# Nanobody substitutions against a BrnT family toxin

The target, a BrnT family toxin from Methylobacterium terrae: MGENETTEWADLKNARNVEQRGIDFADLADAFDGRFALVAEDSRQPYGERRFNMLVELGGVLLSITFTPRPPRNRIISARLASRKERRTYHARQQSS

The starting binder, a nanobody: EVQLQASGGGLVQAGGSLRLSCAASGRISDEYVTAWFRQAPGKEREFVTAIIWIADLASYTDSVKGRFTISRDNAKNTVYLEMNSLKPEDTAVYYCATRRFTPWENAAVEPPYEYWGQGTQVTVSS

Predicted complex (target, then binder):
Amino acid sequence: MGENETTEWADLKNARNVEQRGIDFADLADAFDGRFALVAEDSRQPYGERRFNMLVELGGVLLSITFTPRPPRNRIISARLASRKERRTYHARQQSS
Amino acid sequence: EVQLQASGGGLVQAGGSLRLSCAASGRISDEYVTAWFRQAPGKEREFVTAIIWIADLASYTDSVKGRFTISRDNAKNTVYLEMNSLKPEDTAVYYCATRRFTPWENAAVEPPYEYWGQGTQVTVSS
């Protein structure tokens, strides 16, 4: 179980995410600092908990982060580069702000 | 129906702190977003911060990030705004508002907020 001030994660899920996608959950804490983001609930499966997908830009890269609130932290489930559709949604909403 | 009561404003010197409260009466659920807006004399009302209750996720306008913190207390049906390191440009009437959460939204670019509280004055002297 990894963690910092604002985030936590299962080490096996992080290791898989690093191996498969090159994204380390330990680098994602700034995603939750209150910056511009788009959020939707992920109800594709009966997960037994509420999961959310967040589109957020970190270091010039738009990410799709799946998380569940676990106050005082957010549990990161997965992270990947945003898809083309997600990128279009993000930029459209960012420009209409 | 939901009624909102904003309170906690006052006069404070620059560098000081205040805590605003937005107490809700009536039915409110985890599916709401609660936000603070402010309006300075002669200016348009502007977004300050919001919290998505179900996701426990906060957002802030850039000028307050790092200085203001939004939080919620489900038991008291209340949202708080902790304002630290206050500056004269933070002087404004602060309004709380709430609306239902919708997918793929940012609180600042929202559909119109459904319920609004009366404002509470914050004055920051130099």

The site spans target strands bearing Val39, Ala40 and Phe52, the loop around Gly34, and a helix carrying Arg93. The binder meets it mainly through its CDR2 and CDR3 loops, helped by framework residues Tyr60 and Lys65. Numbering is sequential along each chain, without an antibody scheme.

All structures and binding changes here are computed predictions, not experimental observations. Each variant is built on and compared with the working design, the best so far.

## p.Ile54Val and p.Ala58Pro

Statement: this pair is predicted to impair recognition of the target. True?

Result: Not true; predicted recognition improves greatly. In CDR2, the smaller Val54 rests against target Arg50 and Phe52 as isoleucine does, while Pro58, like alanine, only grazes target Gly34. Elsewhere, binder Asp30 and Glu105 gain salt bridges to target Arg50 and Arg93, respectively. Proline may stiffen the loop, but neither substitution can be credited alone. Both enter the working design.

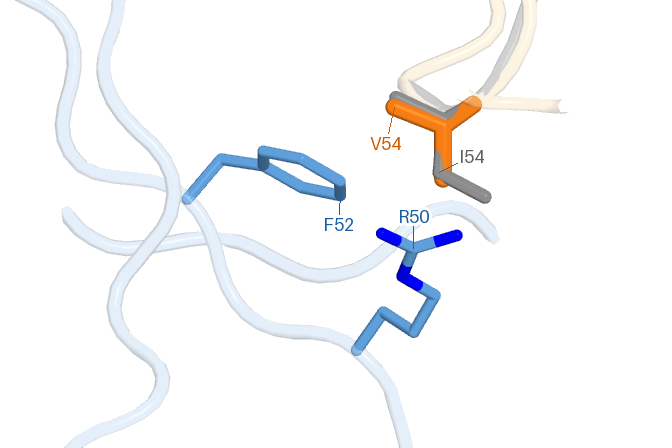
Close-up of p.Ile54Val beside target Arg50 and Phe52, with the old side chain gray, the new one orange and target residues blue. Here and below, any dashes link polar atoms that lie close in one sampled model; some don't hold up in repeat predictions, and the text doesn't count them.

## p.Ala55Thr

What is this substitution predicted to do to binding?

Result: It enhances predicted binding. Ala55 in CDR2 touches only target Phe52. Threonine also reaches target Phe67, and its backbone hydrogen-bonds to target Asn74. The branched side chain probably fills this aromatic patch better, outweighing losses such as the binder's Asp30 salt bridge. Thr55 is carried forward.

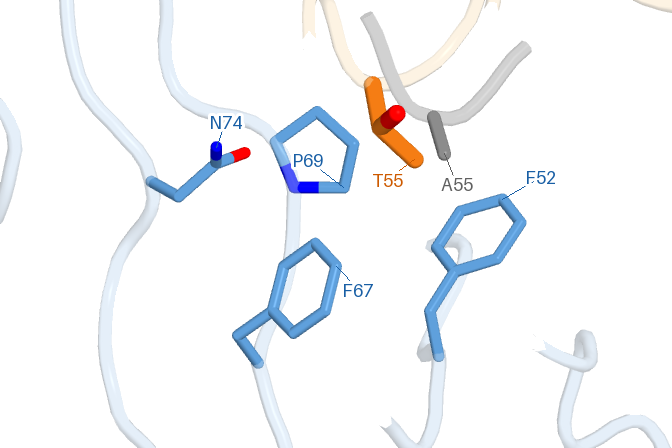
p.Ala55Thr with target Phe52, Phe67, Pro69 and Asn74.

## p.Val54Thr and p.Thr55Val

Is this pair expected to increase affinity?

Result: No; a large decrease is expected. Val55 preserves threonine's contacts, whereas Thr54 keeps target Phe52 but loses target Arg50. Binder Asn106 also loses its hydrogen bond to the backbone of target Arg93. These side chains have similar shapes, so moving the hydroxyl may put a polar group where a nonpolar one fits better. Either substitution could be responsible, and neither is kept.

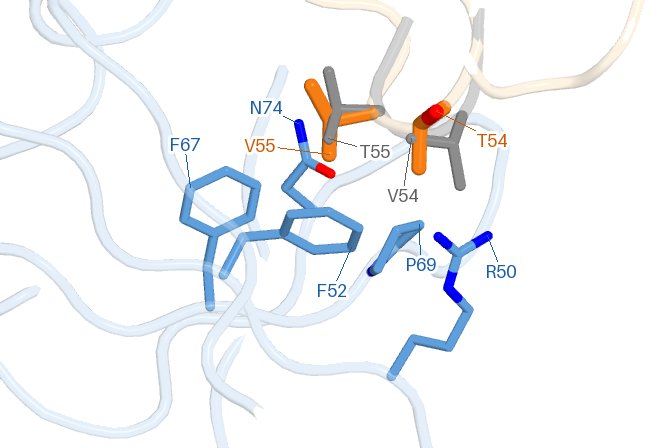
p.Val54Thr and p.Thr55Val with target Arg50, Phe52, Phe67 and Asn74.

## p.Tyr32Leu and p.Trp104Tyr

Is this variant predicted to bind more tightly than the working design?

Result: No, less tightly in the model. Binder position 32, in CDR1, makes no lasting contact with either side chain. In CDR3, Trp104 lies against target Leu38, Val39, Ala40, Asn53 and Leu55. Tyrosine keeps most of that packing and hydrogen-bonds to Asn53, but the backbone bonds to target Val39 and Arg93 disappear, which may explain the drop. The pair is set aside.

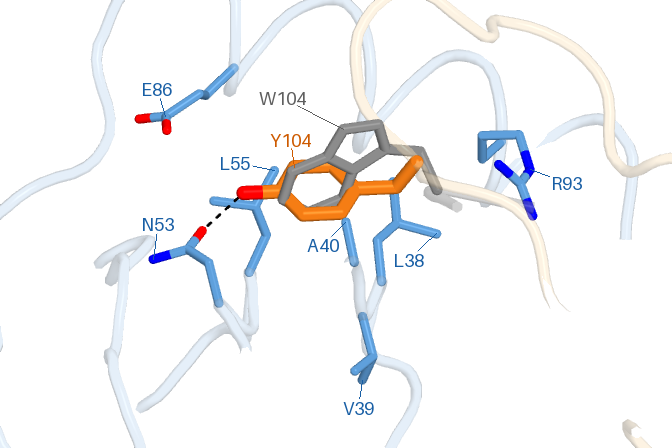
p.Trp104Tyr with target Leu38, Val39, Ala40, Asn53, Leu55 and Arg93.

## p.Trp104Tyr

Going by the prediction, can I order this variant without worrying about losing binding?

Result: No, predicted binding drops sharply. Binder Tyr104 reaches target Thr89 and retains the bond to Arg93, but loses Asn53 and all contact with Val39, including the backbone pairing. Neighboring binder Pro103 leaves target Ala40. In this loop, the smaller ring seems to seat CDR3 less well on the strand. The working design keeps Trp104.

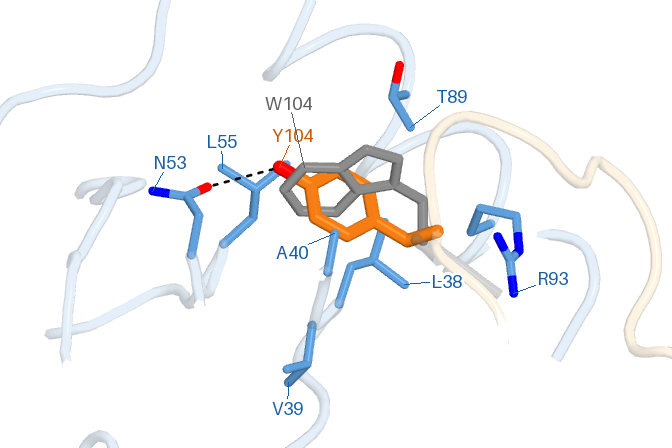
p.Trp104Tyr with target Leu38, Val39, Ala40, Leu55, Thr89 and Arg93.

## p.Pro58Arg and p.Phe101Asp

Would this pair disrupt binding in the model?

Result: Yes, predicted binding is severely disrupted. Binder Pro58 lightly brushes target Phe32 and Gly34, while Phe101 in CDR3 covers target Val39 and Ala40. The variant cannot be placed reliably, so its contacts are unknown. Aspartate plausibly suits that nonpolar patch poorly, though losing proline could also matter. Both substitutions are dropped.

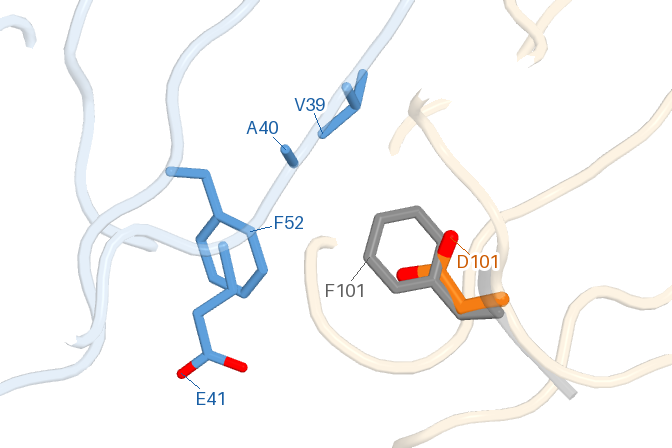
p.Phe101Asp, laid onto the earlier design's pose, with target Val39, Ala40, Glu41 and Phe52.

## p.Pro58Ile and p.Phe101Tyr

Statement: this pair is predicted to impair recognition. True?

Result: True; predicted recognition is greatly impaired. Again, no dependable pose emerges. Isoleucine removes proline's constraint on CDR2, and tyrosine adds a hydroxyl to the ring covering target Val39 and Ala40. Even without a new charge, changing these positions together appears costly, though the cost cannot be divided between them. The working design stands.

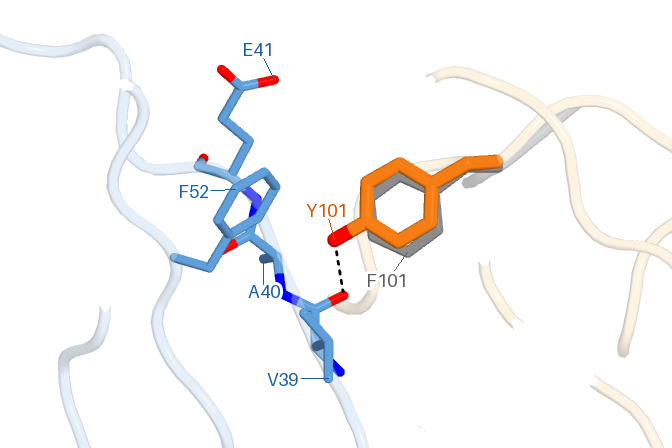
p.Phe101Tyr with target Val39, Ala40, Glu41 and Phe52.

## p.Trp104Tyr and p.Pro112Leu

Explain what this pair does to predicted binding.

Result: It enhances predicted binding. Binder Tyr104 now preserves tryptophan's backbone bonds to target Val39 and Arg93, and packs against Leu38, Val39, Ala40 and Leu55, trading Asn53 for Thr89. Neither proline nor leucine at binder position 112 has a steady target contact.

Because p.Trp104Tyr alone fares much worse, p.Pro112Leu makes the difference in this setting. Removing proline may let CDR3 adjust so that tyrosine fits without sacrificing the backbone pairing. Both substitutions join the working design.

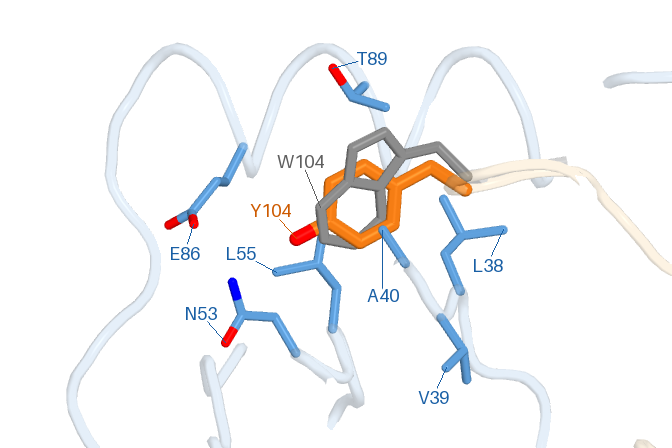
p.Trp104Tyr with target Leu38, Val39, Ala40, Asn53, Leu55 and Thr89.

## p.Ile28Thr and p.Ala107Leu

Is this pair expected to raise affinity?

Result: No; little change is expected. Binder positions 28 in CDR1 and 107 in CDR3 make no sustained contact before or after, which probably explains their tolerance. Binder Leu57 merely exchanges target Phe67 for Met54. Neither substitution is adopted.

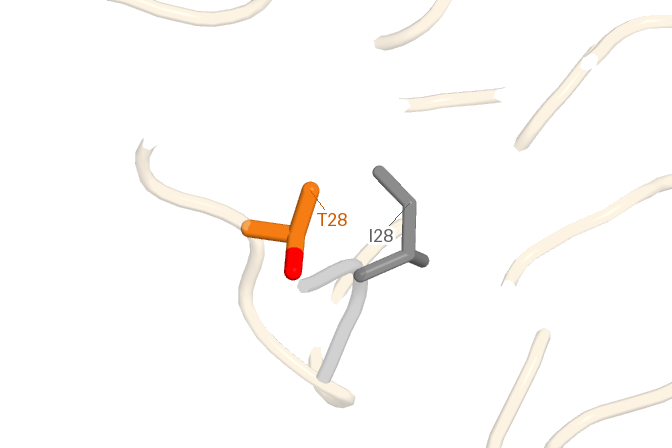
p.Ile28Thr, with no target residue close enough to be drawn.

## p.Leu57Ile

Does this variant bind more tightly than the working design in the model?

Result: No, about as tightly, by the prediction. Leucine and isoleucine at this CDR2 position both nestle against target Phe32 and Phe67. The aromatic patch seems to accept either branching pattern in a hydrophobic side chain of this size. Leu57 stays.

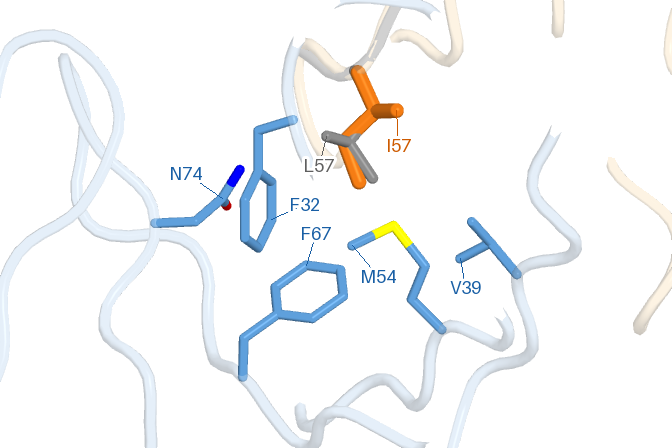
p.Leu57Ile with target Phe32, Val39, Met54 and Phe67.

## p.Glu31Asp and p.Leu57Ile

Can I order this pair without expecting to lose binding?

Result: Yes, predicted binding holds steady. Glu31 in CDR1 forms a salt bridge with target Arg50 but lies near the like-charged target Glu41. The shorter aspartate keeps the bridge and avoids that neighbor, with no evident benefit. Binder Ile57 again matches leucine's contacts. The working design is unchanged.

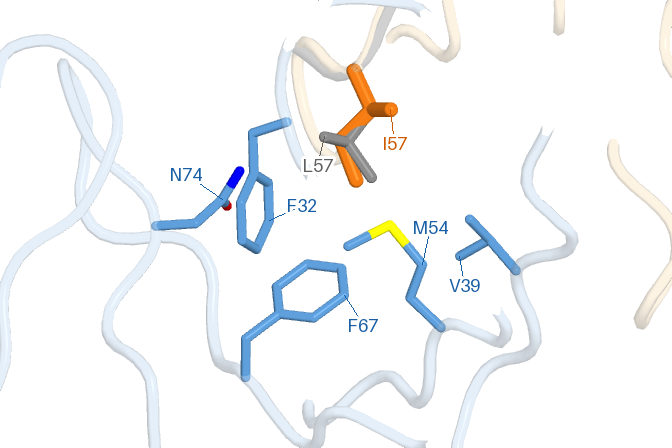
p.Leu57Ile with target Phe32, Val39, Met54 and Phe67.

## p.Ile28Thr and p.Leu57Ile

Would this combination be predicted to disrupt binding?

Result: No, predicted binding looks undisturbed. Binder Thr28, like isoleucine, does not engage the target, and Ile57 preserves the packing against target Phe32 and Phe67. Substitutions tolerated in separate variants remain tolerated together, but neither is carried forward.

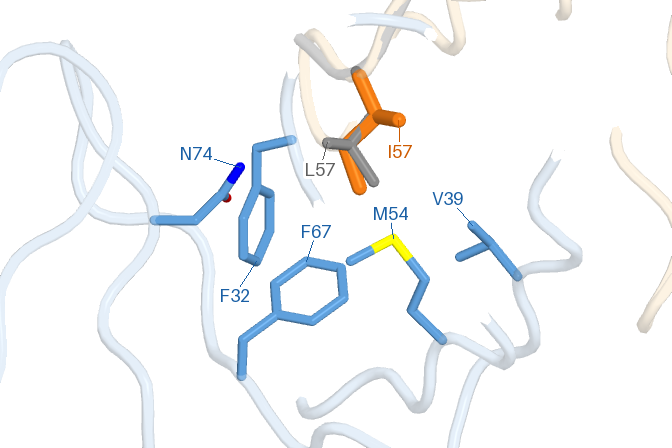
p.Leu57Ile with target Phe32, Val39, Met54 and Phe67.

## p.Val54Trp and p.Ser59Asn

Statement: this pair is predicted to impair recognition. True?

Result: True; predicted recognition is impaired. Binder Val54 now touches only target Phe52, and tryptophan adds Arg50. Also in CDR2, Asn59 skims target Gly34 and Arg35 as serine does, plus Phe36. However, binder Glu31 loses its salt bridge to Arg50, and binder Thr55 its backbone bond to target Asn74. The bulky indole may displace these partners, although its effect is not isolated. The pair is not kept.

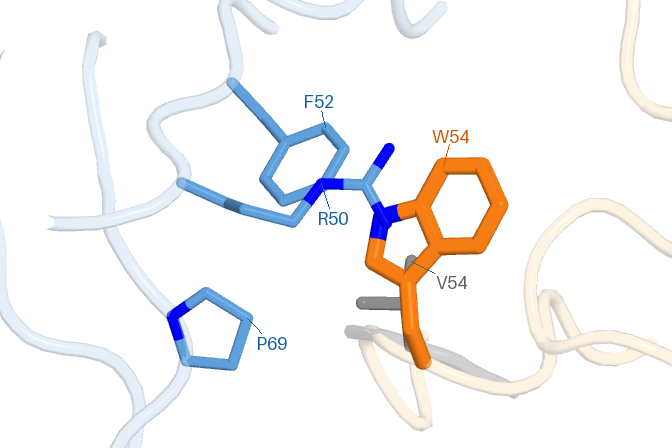
p.Val54Trp with target Arg50, Phe52 and Pro69.

## p.Arg99Gly and p.Thr102Arg

What is this pair predicted to do to binding?

Result: It leaves predicted binding essentially unchanged. In CDR3, position 99 has no persistent contact as arginine or glycine, and position 102 only grazes target Val39 as threonine or arginine. Moving the positive charge between these peripheral positions creates no salt bridge to the target. The working design stays as it is.

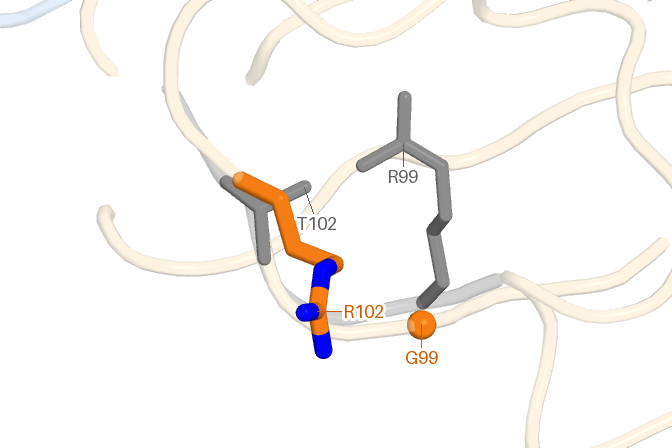
p.Arg99Gly and p.Thr102Arg, with no target residue near enough to be drawn.

## p.Glu31Asp and p.Glu114Ala

Is an increase in affinity expected from this pair?

Result: No; about the same affinity is expected. Binder Asp31 again holds target Arg50 while avoiding target Glu41, suggesting that either acid serves. Position 114 in CDR3 forms no steady contact with or without its charge. Neither substitution is retained.

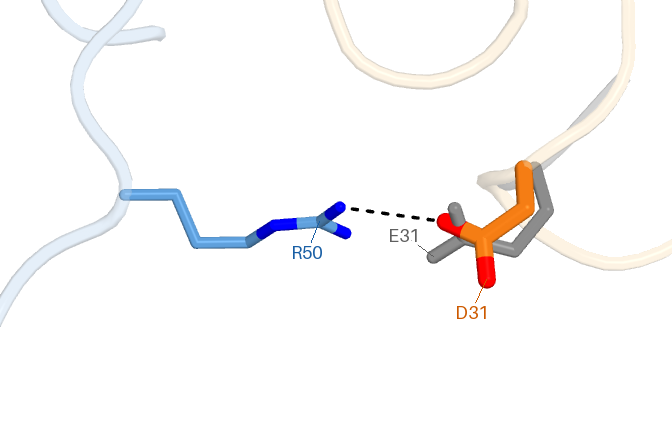
p.Glu31Asp with target Arg50.

## p.Phe101Tyr

Is this variant predicted to bind more tightly than the working design?

Result: No, less tightly in the model. Binder Tyr101 still packs against target Val39 and gains hydrogen bonds to the backbone of Val39, Ala40 and Glu41, but loses phenylalanine's packing on Ala40. The new bonds may not repay that loss and the cost of stripping water from polar groups. This fits the earlier variants with tyrosine or aspartate here. Phe101 stays.

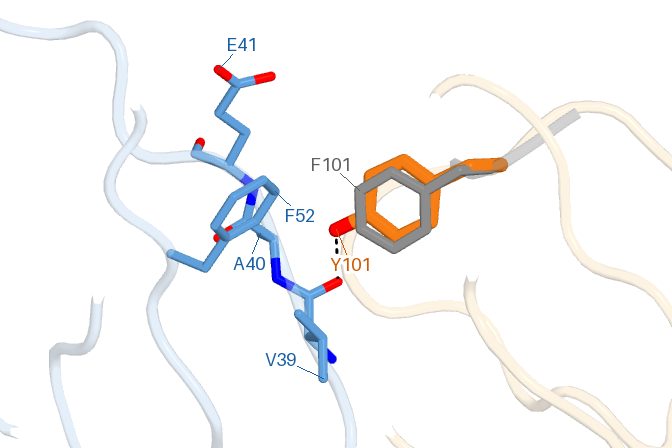
p.Phe101Tyr with target Val39, Ala40, Glu41 and Phe52.

## The resulting design

The best design overall carries p.Ile54Val, p.Ala55Thr, p.Ala58Pro, p.Trp104Tyr and p.Pro112Leu. It is predicted to bind far better than the starting nanobody, with a confidently modelled interface.

Its sequence: EVQLQASGGGLVQAGGSLRLSCAASGRISDEYVTAWFRQAPGKEREFVTAIIWVTDLPSYTDSVKGRFTISRDNAKNTVYLEMNSLKPEDTAVYYCATRRFTPYENAAVEPLYEYWGQGTQVTVSS

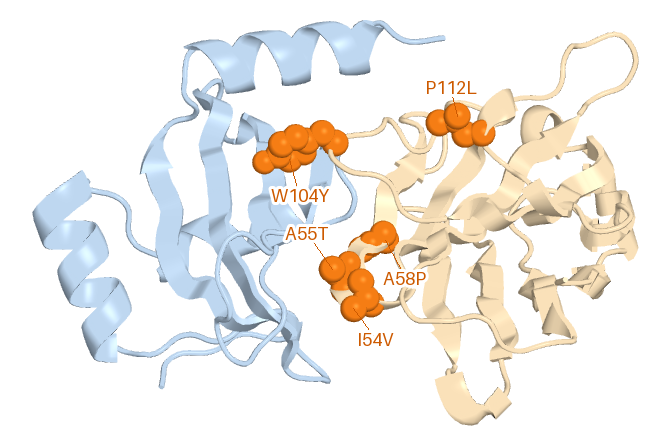
The whole final complex, with the target pale blue, the binder pale orange and side chains that differ from the start as orange spheres.

## What this target wants

The predictions favor nonpolar cover over target Val39 and Ala40, supplied by binder Ile52, Phe101 and Pro103. They also favor an aromatic residue at binder position 104 whose backbone pairs with target Val39. Tyrosine does well there only alongside Leu112.

In CDR2, the favored arrangement sets compact Val54 and Thr55 against target Phe52, with Thr55 also reaching Phe67. Leucine or isoleucine at 57 covers target Phe32 and Phe67, and Pro58 sits at the edge.

Around this core, an acid at binder position 31 pairs with target Arg50, and binder Glu105 and Asn106 hold target Arg93. Binder Tyr60 and Lys65 engage target Gly34 and Asp33, respectively. Of these, only position 31 is varied.

The predictions disfavor a polar group at binder position 101 and changes that break the backbone pairing at 104. On evidence from paired substitutions only, they also caution against threonine or tryptophan at 54 and against replacing Pro58.